Researcher: The target is the HMA domain of heavy metal-associated isoprenylated plant protein 7 from Arabidopsis thaliana.

Target sequence: PQEVVLKVYMHCEGCARKVRRCLKGFEGVEDVMTDCKTGKVVVKGEKADPLKVLARVQRKTHRQV

Starting nanobody, with both chains numbered sequentially: EVQLLESGGGLVQPGGSLRLSCAASGFLDDDDILSWVRQAPGKGPEWVSGITVSGKLDYYAASVKGRFTISRDNSKNTLYLQMNSLRAEDTAVYYCARYRPRDGGDYRGPRGQGTLVTVSS

Co-folded model of the target and the binder:
Amino acid sequence: PQEVVLKVYMHCEGCARKVRRCLKGFEGVEDVMTDCKTGKVVVKGEKADPLKVLARVQRKTHRQV
Amino acid sequence: EVQLLESGGGLVQPGGSLRLSCAASGFLDDDDILSWVRQAPGKGPEWVSGITVSGKLDYYAASVKGRFTISRDNSKNTLYLQMNSLRAEDTAVYYCARYRPRDGGDYRGPRGQGTLVTVSS
Repeated sequence: PQEVVLKVYMHCEGCARKVRRCLKGFEGVEDVMTDCKTGKVVVKGEKADPLKVLARVQRKTHRQV
Repeated sequence: EVQLLESGGGLVQPGGSLRLSCAASGFLDDDDILSWVRQAPGKGPEWVSGITVSGKLDYYAASVKGRFTISRDNSKNTLYLQMNSLRAEDTAVYYCARYRPRDGGDYRGPRGQGTLVTVSS
């Protein structure tokens, strides 16, 4: 299973929850962990595609920032 | 179509460092993702790291986080991978690749010859 670590600006826990929500149920994603203080997002999933995950986050956070 | 050319590989001892380069020719949208993929002998390809052209988001495989740093120089249209604290398991051919979310997210795999990194004492 592949783990992918993203750096994503997250102002607060509310932002972190939005990131987790946008990836919950996403293709290949089994688990998502966030830390808004460090901007770290860890994505787990045997078939998770890091390119598609990053593109999903970019799209969802672009509109809110 | 964008062309990608990797360079900077070589033979290093464990604990050593290398910086890989990927020269891109052609136009890149800010939403495109440039990435490094590696393939060790006898294994399938493994995602290493990627960054949006805008530079706002990046990712790393957990196995390289804290040791590798991806970066871009927009003025030179060049992608870099700084590799520190190298280990034998980092031995692989490293490729750069482009992913275009706007084209339906099709990934076509590495396009160049790659650059070989060998970590051995």

Modeller: Nothing here is measured in a lab; the structures and outcomes are all computed predictions.

Researcher: The first trial is S54R/P101I. The binder's S54, in CDR2, grazes target Q58, and its P101, in CDR3, rests against target A55. What happens?

Modeller: The pair is predicted to be neutral, so the starting design remains the running best. Neither new side chain can be placed reliably, which leaves the result unexplained.

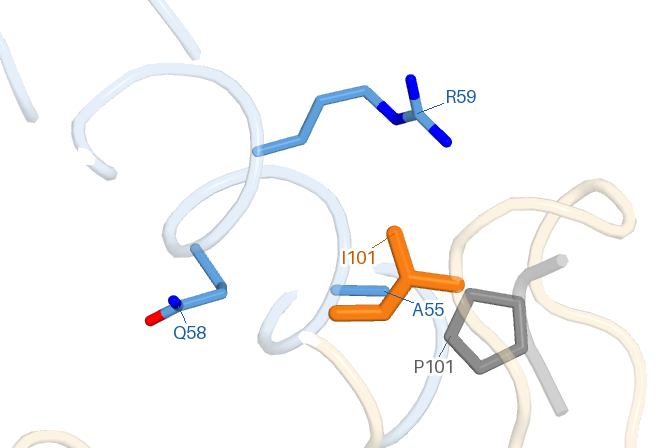
P101I near target A55, Q58 and R59, with the old side chain gray, the new one orange and target residues blue. Throughout, dashed lines are the polar contacts of just the one model drawn; the text counts only contacts that most of the models share.

Researcher: What about S35D in CDR1, where the serine only brushes target L51?

Modeller: The modelled interaction gets weaker. The aspartate's position is uncertain, but a charge beside a hydrophobic leucine may be hard to accommodate in this design.

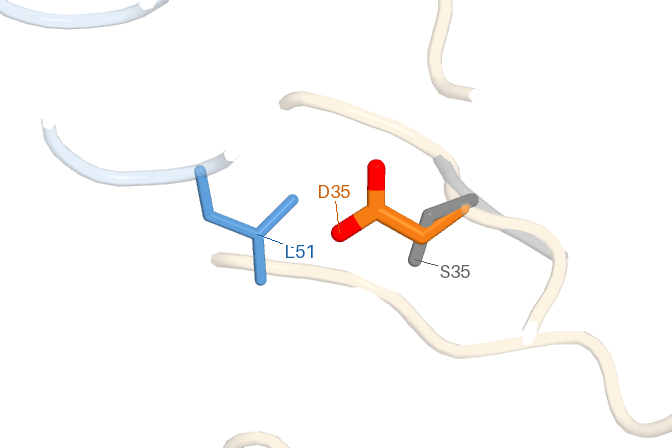
S35D laid onto the earlier design's pose, with target L51.

Researcher: And S35D/Y99F? Besides that serine, it changes a CDR3 tyrosine lying against target L51.

Modeller: It comes out behind in the prediction, with no dependable pose. Phenylalanine keeps the ring and drops the hydroxyl, but S35D alone already underperforms, so Y99F cannot be blamed.

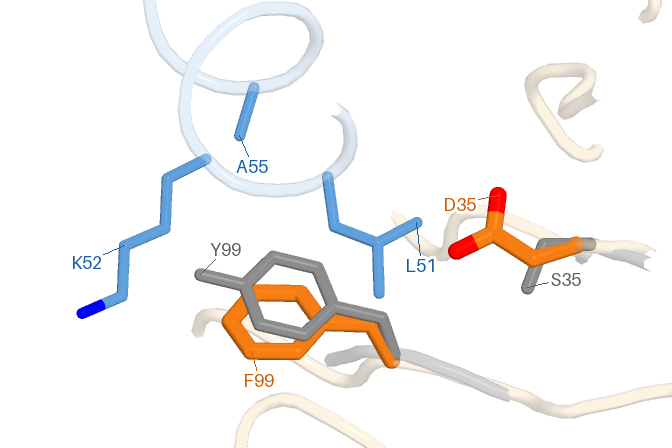
S35D/Y99F laid onto the earlier pose, with target L51, K52 and A55.

Researcher: G50T/Y99G changes the same tyrosine, along with a CDR2 glycine that just reaches target L54.

Modeller: That underperforms in silico. The new geometry is unresolved. Removing the ring may uncover target L51, or threonine may crowd the glycine's space; the trial cannot separate them.

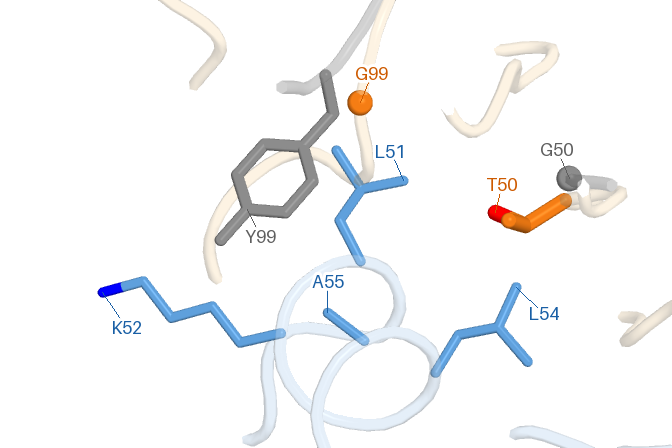
G50T/Y99G laid onto the earlier pose, with target L51, K52, L54 and A55.

Researcher: How does G105E fare? This CDR3 glycine has marginal contact with target K52.

Modeller: It is predicted to be harmless, with no gain, and the starting design stays. Glutamate could in principle pair with lysine, but there is no trustworthy pose to support a salt bridge.

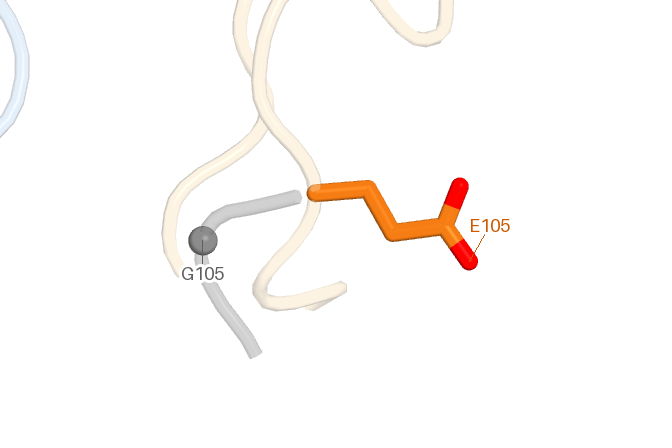
G105E, with no target residue close enough to be drawn.

Researcher: Next is D58E in CDR2. The aspartate's backbone hydrogen-bonds to the backbone of K7, on a target strand.

Modeller: The modelled interaction gets stronger, and this becomes the running best. E58 keeps the hydrogen bond and also lies against target K7. The charge is unchanged, so the longer side chain's reach is the likely benefit.

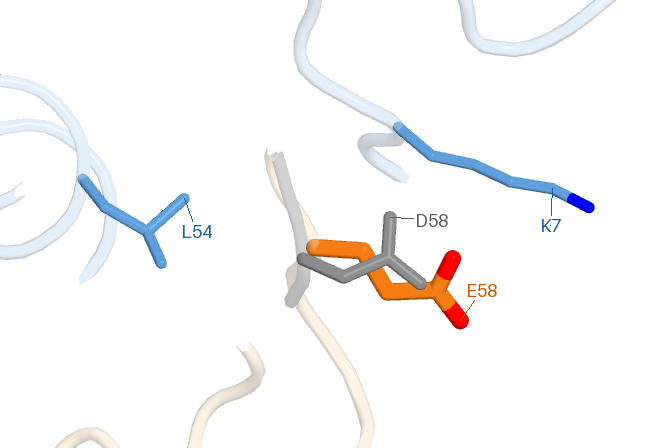
D58E with target K7 and L54.

Researcher: Then E58Q/Y59I changes that glutamate at target K7 and its CDR2 neighbour, a tyrosine touching target V4, L6, P50, L51 and L54.

Modeller: It comes out far ahead in the prediction, and both mutations are carried forward. Binder Q58 keeps the glutamate's contacts. I59 touches target V4, L6, P50 and L54, and trades L51 for V53, while binder D31 loses its backbone hydrogen bond to target Q58. A branched aliphatic side chain may fit better between the target's strand and helix, though this trial alone cannot assign credit.

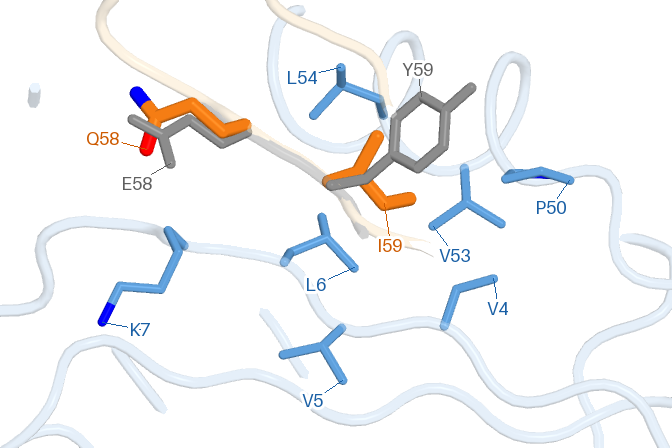
E58Q/Y59I with target V4, V5, L6, K7, P50, V53 and L54.

Researcher: What does I59Y do alone, replacing the isoleucine in that hydrophobic groove while binder Q58 stays?

Modeller: The modelled interaction gets much weaker. Tyrosine touches target P50, L51 and L54 but misses V4, L6 and V53. Binder D31 regains its hydrogen bond and binder D106 forms a salt bridge with target K52, yet these do not compensate. This isolates isoleucine as important, probably for its fit in the groove.

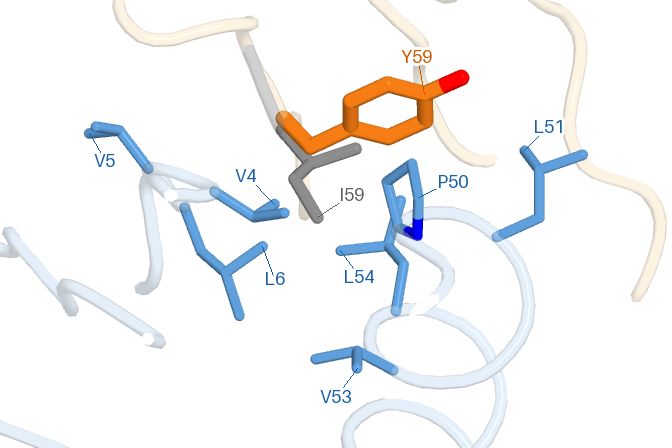
I59Y with target V4, V5, L6, P50, L51, V53 and L54.

Researcher: And the other reversal, Q58E, where the binder's glutamine has side-by-side contact and a backbone bond with target K7?

Modeller: It is predicted to be neutral, so glutamine stays. Glutamate makes the same contacts, suggesting that charge matters little here and that Y59I accounts for the earlier gain.

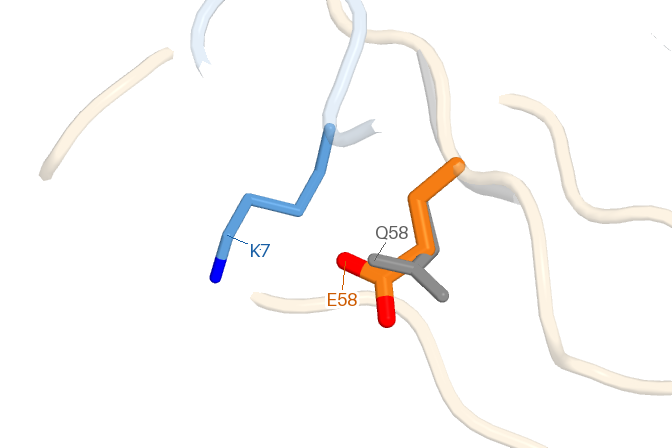
Q58E in the binder, with target K7.

Researcher: S35M puts a long hydrophobic side chain where serine skims target L51. What follows?

Modeller: The mutation is predicted to be harmful. Methionine does settle against L51, so the contacts do not explain the loss; added contact need not mean a better design.

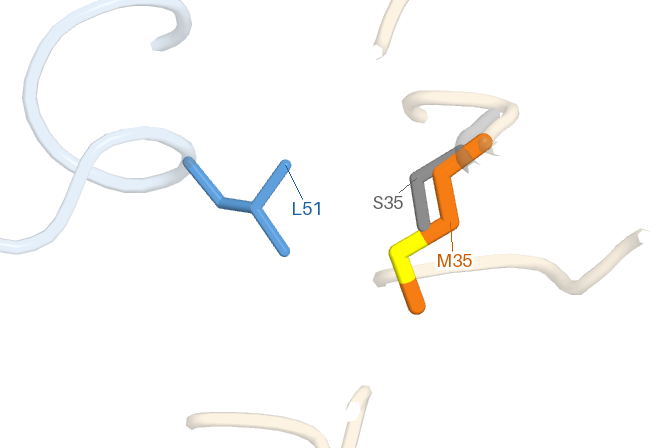
S35M with target L51.

Researcher: I59Y/P101A changes the isoleucine in the groove and the proline against target A55.

Modeller: It underperforms by a wide margin in silico. Y59 touches target V4, L6 and P50 but loses V53 and L54, and A101 hardly reaches target A55. I59Y alone causes a large drop, so the alanine's share is unknown.

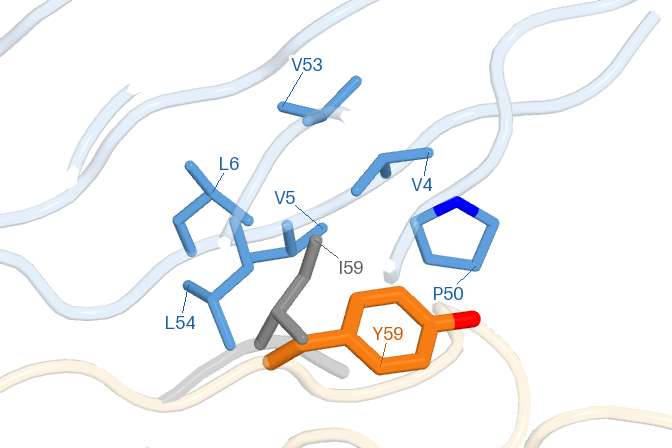
I59Y with target V4, V5, L6, P50, V53 and L54.

Researcher: What about D30P/P101K? The CDR1 aspartate grazes target Q58, and the proline still sits on target A55.

Modeller: This pair outperforms the running best in silico and replaces it. P30 still only grazes target Q58, while K101 lies near target R59, a like charge that would normally repel it. The contacts do not explain the gain, and neither mutation can take the credit alone.

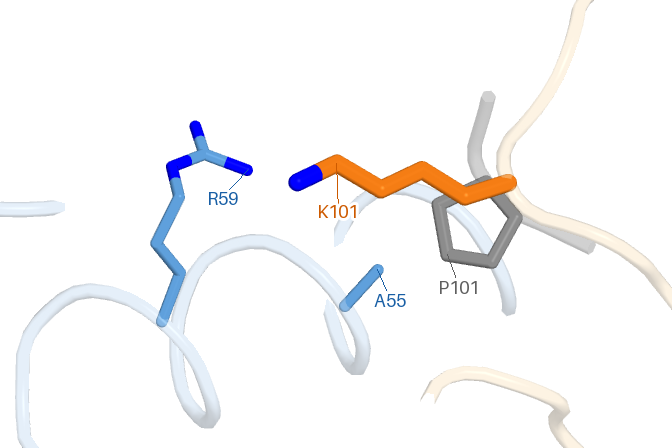
P101K with target A55 and R59.

Researcher: Next is T52P/Q58E. Binder T52, in CDR2, leans on target L54 and Q58, while the binder's own Q58 meets target K7.

Modeller: The combination is predicted to be deleterious. Both positions keep their contacts. Binder S54 gains a hydrogen bond to target Q58 and binder L57 reaches target L54, but framework W47 loses target V4. Since Q58E is neutral in an earlier design, I suspect that proline shifts the loop, though it is not isolated.

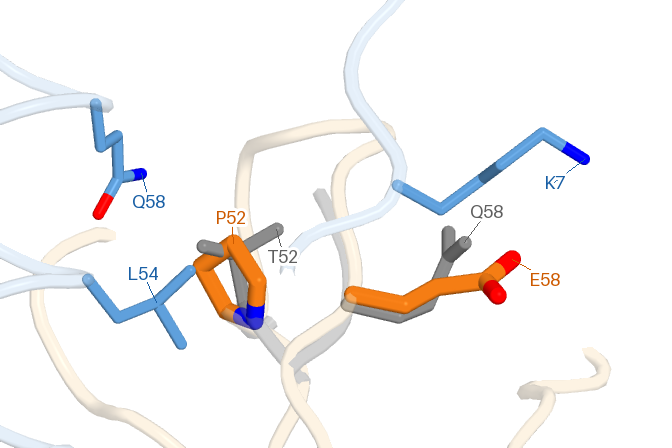
T52P/Q58E with target K7, L54 and Q58.

Researcher: How does I59Y fare now that the binder carries P30 and K101? The isoleucine still touches target V4, L6, P50, V53 and L54.

Modeller: It falls far behind in the prediction. The tyrosine cannot be placed with confidence, but the result again suggests that the groove prefers isoleucine's shape.

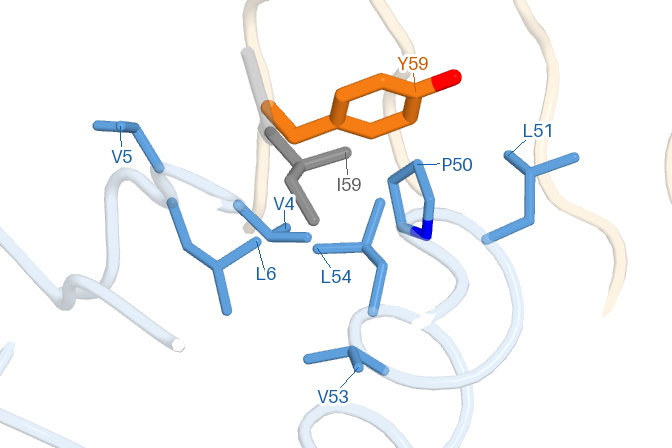
I59Y with target V4, V5, L6, P50, L51, V53 and L54.

Researcher: And S35D on this running best, with the serine still at the edge of target L51?

Modeller: Here it is predicted to be neutral, and serine is kept. D35 now contacts target L51, while binder Y107 loses that leucine and binder W47 loses target V4. The same mutation underperforms in the starting design, so its cost apparently depends on the surrounding residues.

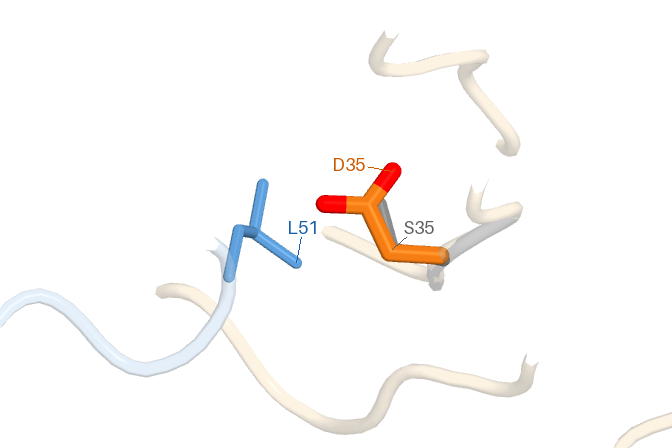
S35D with target L51.

Researcher: L57P/I59L changes the groove's isoleucine and a CDR2 leucine that touches target V8, V57 and Q58.

Modeller: The modelled interaction gets far weaker. P57 trades target V57 for L54, L59 trades target V53 for V5, and binder I33 and Y107 both lose target L51. Proline may distort the backbone beside the strand pairing, or leucine's different branching may fit the groove less well; either could contribute.

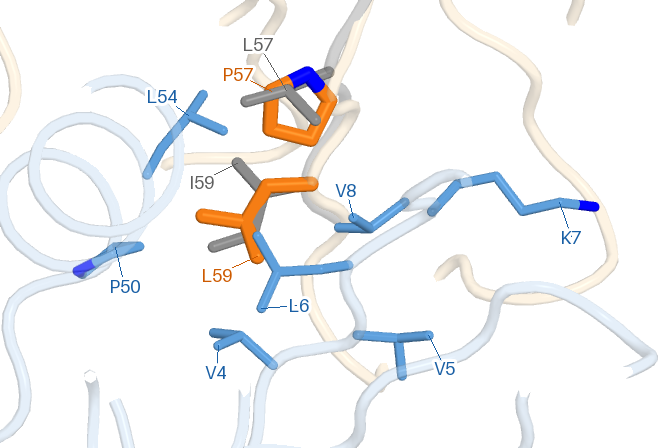
L57P/I59L with target V4, V5, L6, K7, V8, P50 and L54.

Researcher: Which design is best overall?

Modeller: The one carrying D30P/D58Q/Y59I/P101K, which comes out far ahead of the start in the prediction and has a confidently modelled interface.

Final sequence: EVQLLESGGGLVQPGGSLRLSCAASGFLDPDDILSWVRQAPGKGPEWVSGITVSGKLQIYAASVKGRFTISRDNSKNTLYLQMNSLRAEDTAVYYCARYRKRDGGDYRGPRGQGTLVTVSS

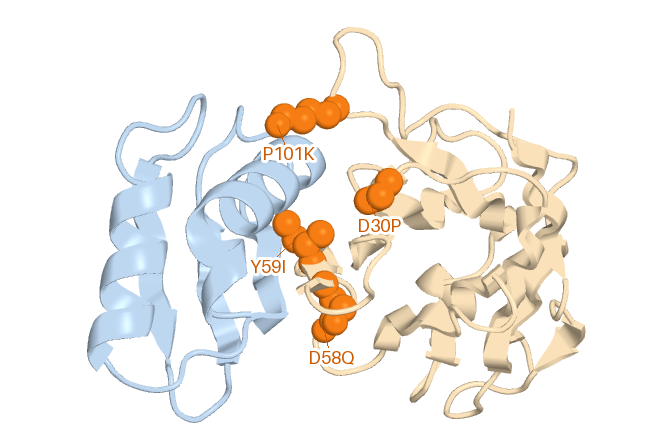
The whole final complex, with the target pale blue, the binder pale orange and side chains that differ from the start as orange spheres.

Researcher: So what does this target want from a binder?

Modeller: The predictions favor backbone pairing along its strand, combined with hydrophobic cover of the neighbouring groove and helix. Binder Q58, Y60 and A62 hydrogen-bond to the backbone of target K7, V5 and E3, respectively. The clearest preference is for isoleucine at binder position 59, reaching target V53. At binder position 58, glutamine and glutamate do about equally well, and glutamate beats the shorter aspartate.

Around that core, the binder's hydrophobic and aromatic I33, W47, Y99 and Y107 cover target L51, its T52 meets target L54, and its L57 meets target V8 and V57. P30 and K101 are favored as a pair, for unclear reasons.

The predictions argue against tyrosine at binder position 59, even when polar contacts appear elsewhere, and favor leaving serine at 35 over methionine or aspartate. They also counsel caution with proline at 52 or 57, leucine at 59, threonine at 50 and glycine at 99, although each of those underperforms only in a trial that includes another mutation.